User: The target is coproporphyrinogen III oxidase from Lentisphaera.

Target sequence: MKLFYTLISLLSVQLISAEDAKPSFSEFILGKWEFDIPNAIKEQEKGLKKELPEKLKDQVRAQLEGATVIIKKDEIEVLLIASEKKLKYTVKEVGPNYIKTSITYPLGGVESRTFIYENNLLYIREGNKNYMILKKPTKQ

Starting nanobody, numbered sequentially: QVQLQESGGGLVQAGGSLRLSCAASGSIDVLSVLTWYRQAPGKQREWVATMLSEDFIVYASSVEGRFTLSRDNAKNTVYLQMNSLKPEDTAVYYCNLRFLIFRYWGQGTQVTVSS

Here is the predicted structure of the unmutated complex.
Amino acid sequence: MKLFYTLISLLSVQLISAEDAKPSFSEFILGKWEFDIPNAIKEQEKGLKKELPEKLKDQVRAQLEGATVIIKKDEIEVLLIASEKKLKYTVKEVGPNYIKTSITYPLGGVESRTFIYENNLLYIREGNKNYMILKKPTKQ
Amino acid sequence: QVQLQESGGGLVQAGGSLRLSCAASGSIDVLSVLTWYRQAPGKQREWVATMLSEDFIVYASSVEGRFTLSRDNAKNTVYLQMNSLKPEDTAVYYCNLRFLIFRYWGQGTQVTVSS
């Protein structure tokens, strides 16, 4: 009885310590991401209060399908079929499912962005405007 | 990298016309959204028109029917044709190119419409 209680107490302390060691959200988002194209189209239509023409939807699919977004510690890289683009970012605040950042543009502009993870999607947004909507890569 | 340069501004009498140009130094991605804004002294920047594609253009109600966006892909240039100009169209006009999270601004061109 006493030995069993001692083992339970040690396990309880270890479980609490393991839970406290979860990686931060800024570490969780590192790595490869893909575009959630259906939600990207819906977001643009919501902002316009108008359905996009099917031809334009096809162009969105053609360019973003198969594209890769790589989130690094201080940089976002977007790999398209025919081009590569990079942006620097600085983490300003870390929450449980978000970070607030400064995004540096190549010509010296700096703007604020929130990366937020909800419903298995990663949003990069400012206020109500979603600039990128990302999902974890689909397995081959 | 993309750099934007506006041109074609100037002084014109009310009822006149101007054509603004927004020239890009590099290729414009097919998903790029090109927007014209304007800002009069002491006022907030105002949205004027947005080109989502050559076939999908949206205008602010204050300019619809008077302003026309068009594009020359060979020159990587977008044009804003401004007709029937009014004194309230007086502003610095900026072009903005946005592709996903990436943003580019031009330096602006002054348009002055005298009564």

All structures and binding effects here are computed, not measured.

What is Ile101Thr in the binder's CDR3 likely to do to binding?

Model: Likely diminish it. Ile101 nestles among the target's Leu87, Ile103, Ile124 and Met132, and its backbone hydrogen-bonds to target Tyr105. The mutant cannot be placed reliably, probably because threonine is too polar for this greasy pocket.

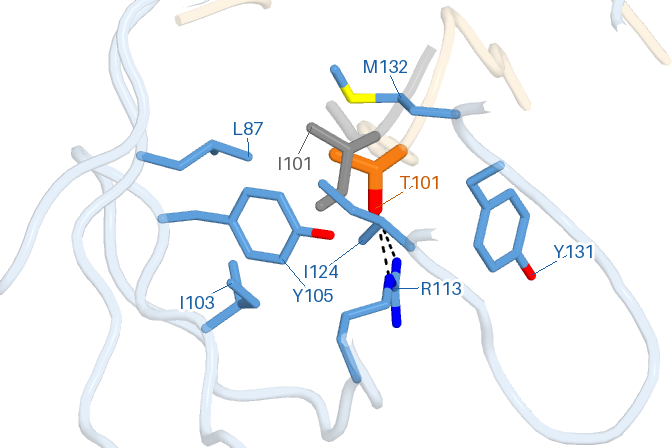
Ile101Thr near target Leu87, Ile124 and Met132, with the old side chain gray, the new one orange and target residues blue. Each close-up shows one of several predicted models, with close polar atoms joined by dashes; the text follows the consensus of the predictions, so the two can differ.

User: Would Leu100Tyr/Ile101Thr outcompete the starting design?

Model: No, plausibly it would lose. Leu100 in CDR3 rests against the target's Phe35 and Met132, and the mutant has no dependable binding mode. Since Ile101Thr is unfavorable alone, the tyrosine's own effect is unclear.

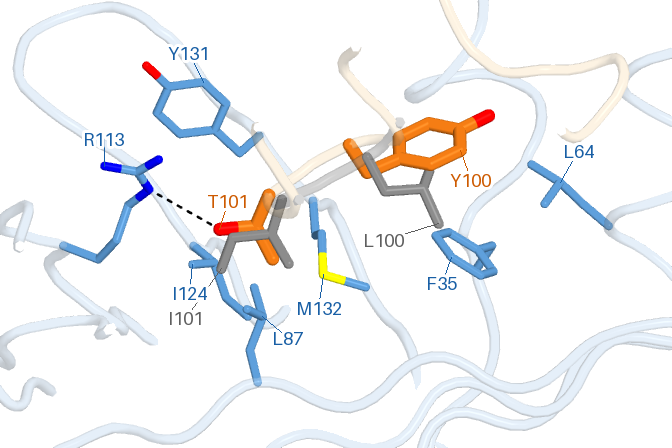
Leu100Tyr/Ile101Thr with target Phe35, Leu87 and Met132.

User: Is binding enhanced by Arg103Asn?

Model: No, predicted binding is essentially unaltered. This CDR3 arginine forms a salt bridge with target Glu111 and a hydrogen bond with Tyr131, but lies near the positive Arg113 and Lys129. Asparagine hydrogen-bonds to Glu111, while binder Arg98 takes over the bond to Tyr131. Less repulsion may offset the lost salt bridge.

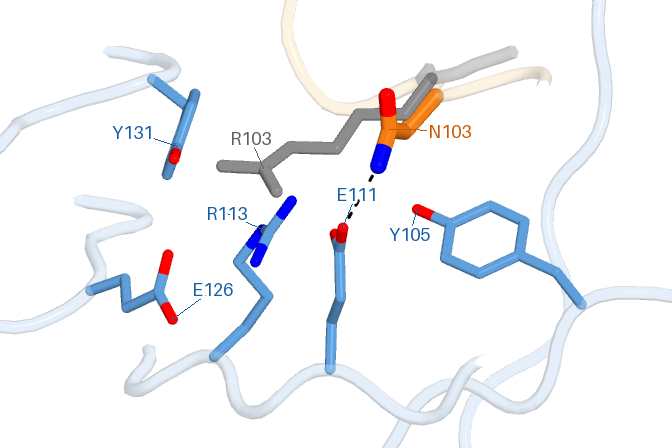
Arg103Asn with target Glu111, Arg113 and Tyr131.

User: Does Arg103Glu gain or lose affinity?

Model: Neither; computed affinity is conserved. Glutamate pairs with the target's Lys129 instead of Glu111 and keeps the Tyr131 hydrogen bond, but approaches the negative Glu126. This patch carries both charges, so either sign seems to find both a partner and a repulsion.

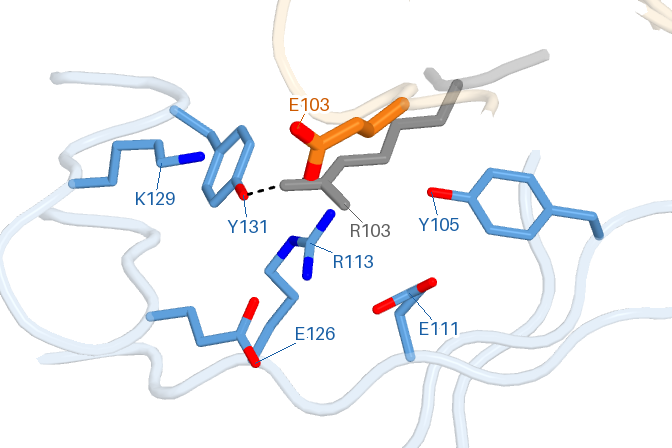
Arg103Glu with target Glu111, Glu126 and Lys129.

User: Say whether Leu31Ser/Arg98Tyr hurts or helps binding.

Model: It is predicted to hurt. Leu31 in CDR1 covers the target's helical Gln59, Val60, Gln63 and Leu64, while Arg98 in CDR3 leans on Tyr131. The mutant's placement is uncertain. Small, polar serine may leave the helix uncovered, but either replacement could be responsible.

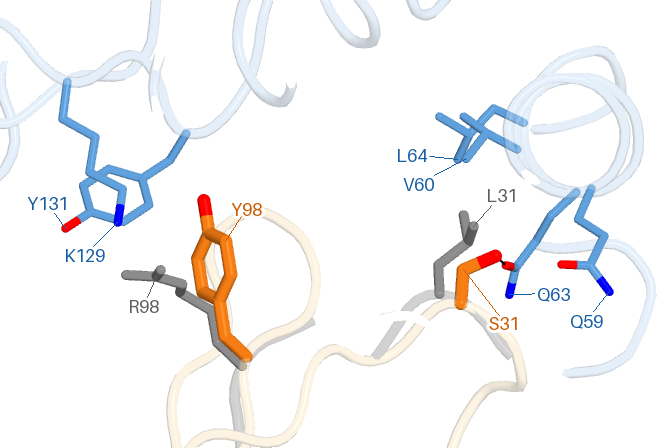
Leu31Ser/Arg98Tyr with target Val60, Leu64 and Tyr131.

User: What is Phe56Tyr/Ile101Val likely to do?

Model: Likely weaken binding, so the starting design remains the current lead. Phe56 in CDR2 sits against the target's Leu48, Lys50, Leu52 and Pro53. The mutant adds a hydroxyl on that largely nonpolar surface and shortens residue 101, and no clear arrangement emerges to separate the effects.

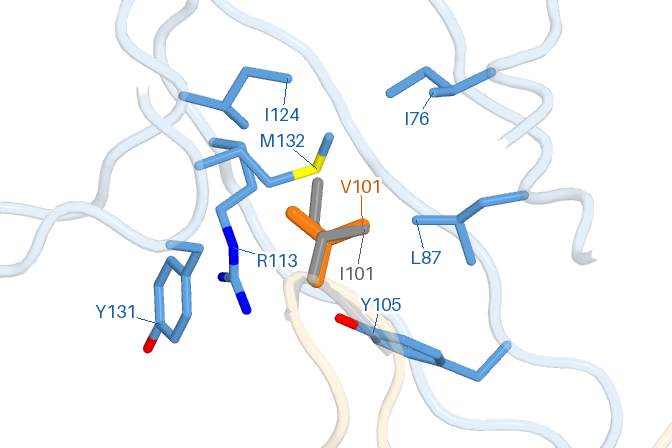
Ile101Val with target Leu87, Ile124 and Met132.

User: Would Leu31Trp/Arg98Glu outcompete the current lead?

Model: Yes, plausibly it would, and it becomes the current lead. Tryptophan retains contact with the target's Val60 and Leu64 and adds a backbone hydrogen bond with Gln63. Glu98 still touches target Tyr131 and turns arginine's repulsion from Lys129 into a salt bridge. Both look useful, though neither is tested alone.

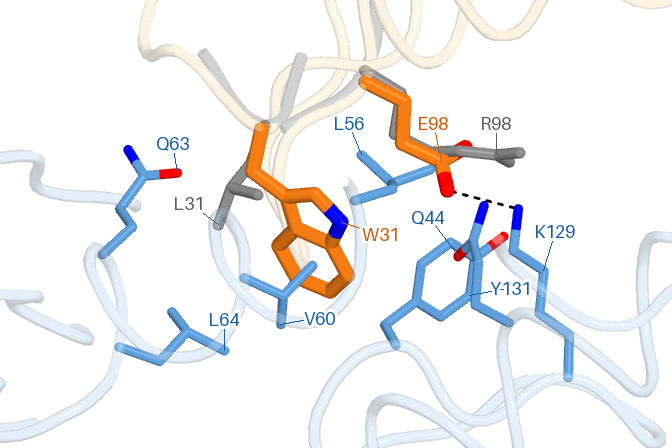
Leu31Trp/Arg98Glu with target Val60, Gln63 and Lys129.

User: Is binding enhanced by Ser53Met/Arg103Pro?

Model: No, it is predicted to be greatly diminished. Ser53 in CDR2 only grazes the target's Leu56 and Gln59, whereas Arg103 bonds to Glu111 and Tyr131. The mutant finds no convincing fit. Proline might distort CDR3, or methionine might crowd the target helix.

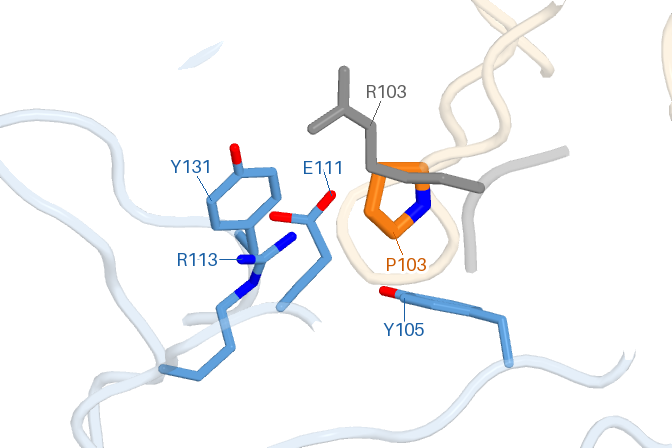
Arg103Pro with target Tyr105, Glu111 and Tyr131.

User: Does Leu52Phe gain or lose affinity against the current lead?

Model: It gains predicted affinity and is carried forward. In CDR2, leucine touches the target's Leu48 and Leu56, and phenylalanine keeps only Leu48. Elsewhere, binder Leu100 reaches target Leu64, while binder Arg103 loses its Tyr131 hydrogen bond and nears Lys129. These contacts don't clearly explain the gain, though a broad ring may cover Leu48 better.

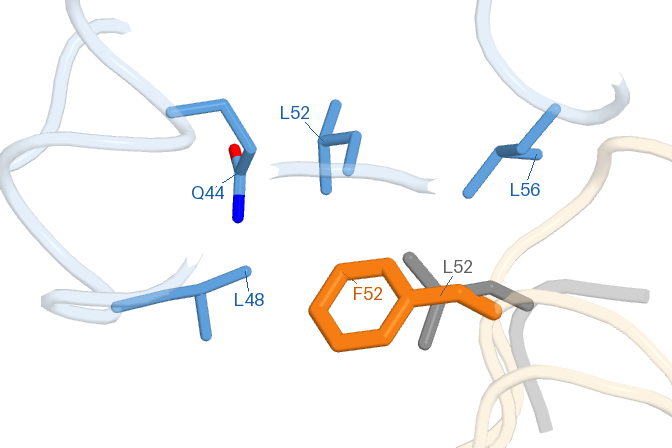
Leu52Phe with target Gln44, Leu48 and Leu56.

User: Does Phe52Tyr/Ile101Val hurt or help?

Model: Neither, by prediction, so the current lead stays. Tyr52 keeps target Leu48 and adds a hydrogen bond to Gln44. Val101 stays in its pocket, trading target Ile103 for Ile124. Valine thus seems tolerable here, which casts some suspicion on Phe56Tyr in the earlier pair.

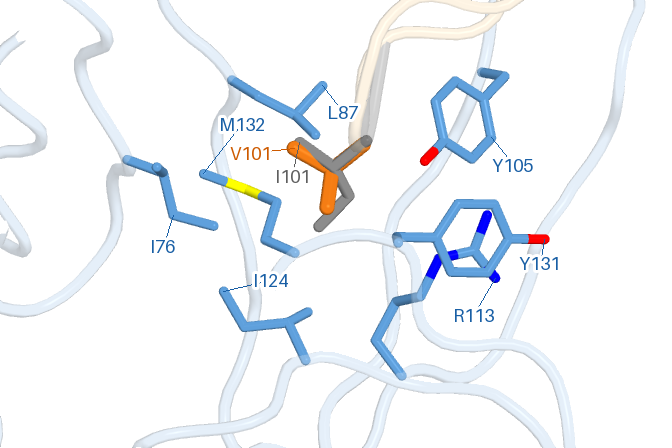
Ile101Val with target Leu87, Tyr131 and Met132.

User: What is Phe56Ile/Ile101Gln likely to do to binding?

Model: Likely diminish it sharply. The mutant removes the ring lying against the target's Leu48, Leu52, Pro53 and Leu56, and it offers a polar amide to the pocket around Leu87 and Met132. Either could explain why it cannot be positioned with confidence.

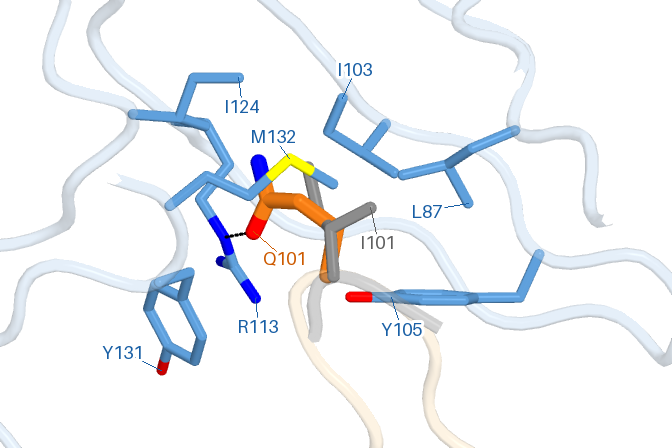
Ile101Gln with target Leu87, Ile103 and Met132.

User: Would Phe99Ile/Arg103Asp outcompete the current lead?

Model: No, plausibly it would lose by a wide margin. Phe99 in CDR3 lies against the target's Leu80 and Lys85, Arg103 pairs with Glu111, and the mutant has no reliable fit. Glutamate is tolerated at 103 in the starting design, so the lost ring is a suspect, although aspartate may contribute.

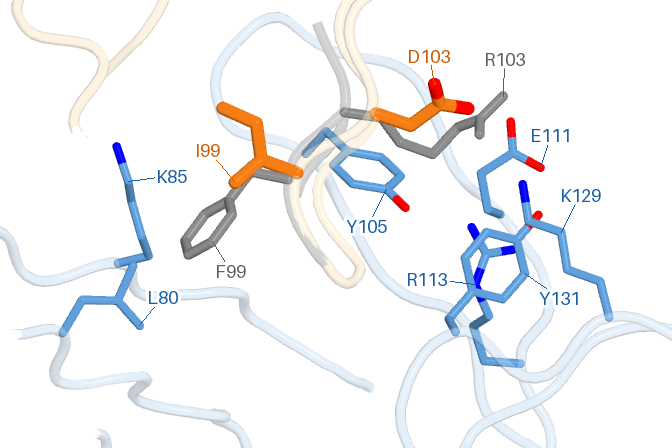
Phe99Ile/Arg103Asp with target Leu80, Lys85 and Glu111.

User: Is binding enhanced by Val58Ile/Arg103Lys?

Model: Yes, modelled binding is enhanced, making this the current lead. Lysine preserves arginine's salt bridge to target Glu111 and contact with Tyr105, adds contact with Tyr131, and avoids Lys129, though Arg113 remains close. Neither valine nor isoleucine at CDR2 position 58 consistently touches the target, but an indirect contribution is possible.

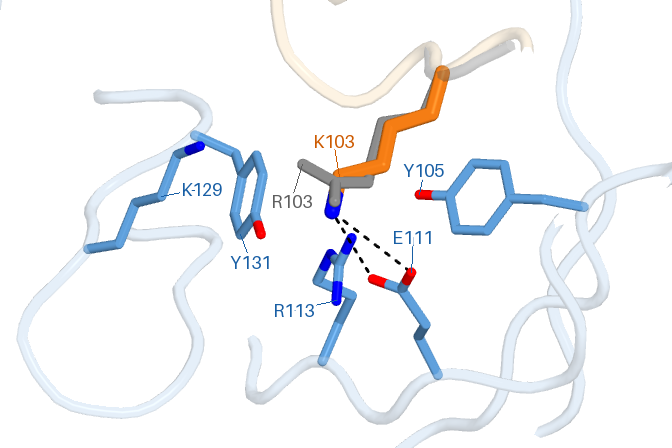
Arg103Lys with target Glu111, Lys129 and Tyr131.

User: Does Phe102Trp gain or lose affinity?

Model: It loses predicted affinity. Like phenylalanine, tryptophan at this CDR3 position contacts the target's Val78, Lys85, Lys86 and Leu87, and it adds a hydrogen bond to the Lys86 backbone. However, the binder's framework Trp105 and Gln107 leave the target loop around Leu107, while binder Gln1 picks up Pro106. The larger ring may shift how the nanobody sits.

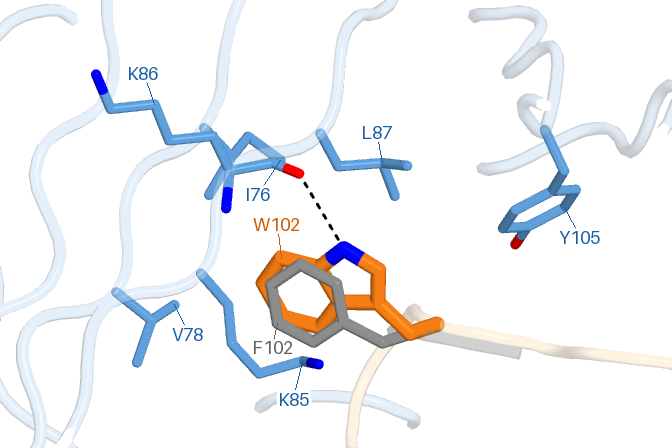
Phe102Trp with target Val78, Lys86 and Leu87.

User: Say whether Phe99Ser hurts or helps.

Model: It is expected to hurt badly. Phe99 spans the target's Gln63, Leu80 and Lys85, and with serine the complex has no trustworthy arrangement. Together with the isoleucine mutant, this suggests the site needs a large ring.

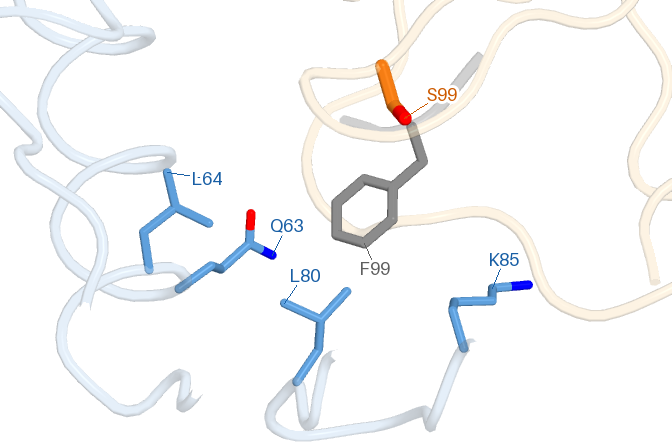
Phe99Ser with target Gln63, Leu80 and Lys85.

User: Which design is best overall, and what does this target want?

Model: The best carries Leu31Trp/Leu52Phe/Val58Ile/Arg98Glu/Arg103Lys. It is predicted to bind far better than the start, with moderate confidence in its interface.

Final sequence: QVQLQESGGGLVQAGGSLRLSCAASGSIDVWSVLTWYRQAPGKQREWVATMFSEDFIIYASSVEGRFTLSRDNAKNTVYLQMNSLKPEDTAVYYCNLEFLIFKYWGQGTQVTVSS

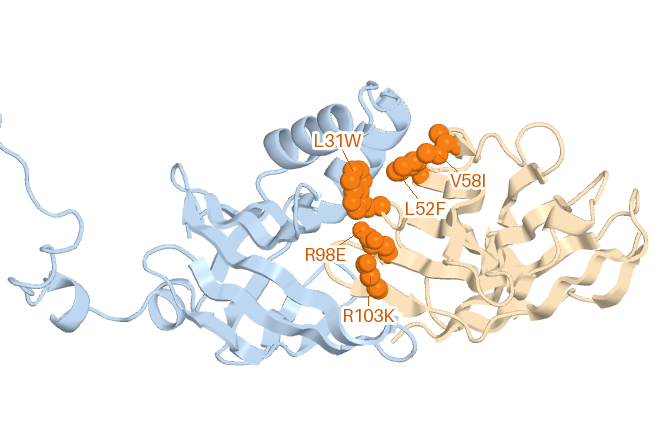
The final complex, with the target pale blue, the binder pale orange and side chains that differ from the start as orange spheres.

The predictions favor a hydrophobic CDR3 core on the target's strands: phenylalanine at 99, leucine at 100, isoleucine or perhaps valine at 101, and phenylalanine at 102. Around it, they favor aromatic binder residues on the target's helices and adjoining loop, with Trp31 against Val60, and Phe52 and Phe56 against Leu48.

At the charged edge, the preferred design pairs binder Glu98 with target Lys129 and binder Lys103 with target Glu111, though each arrives with another replacement and position 103 tolerates several polar side chains. The predictions argue against polar residues at 99 or 101 and against tryptophan at 102, despite its extra hydrogen bond. Serine at 31, replacing Phe56, and proline or aspartate at 103 also look risky, but that evidence comes only from paired replacements.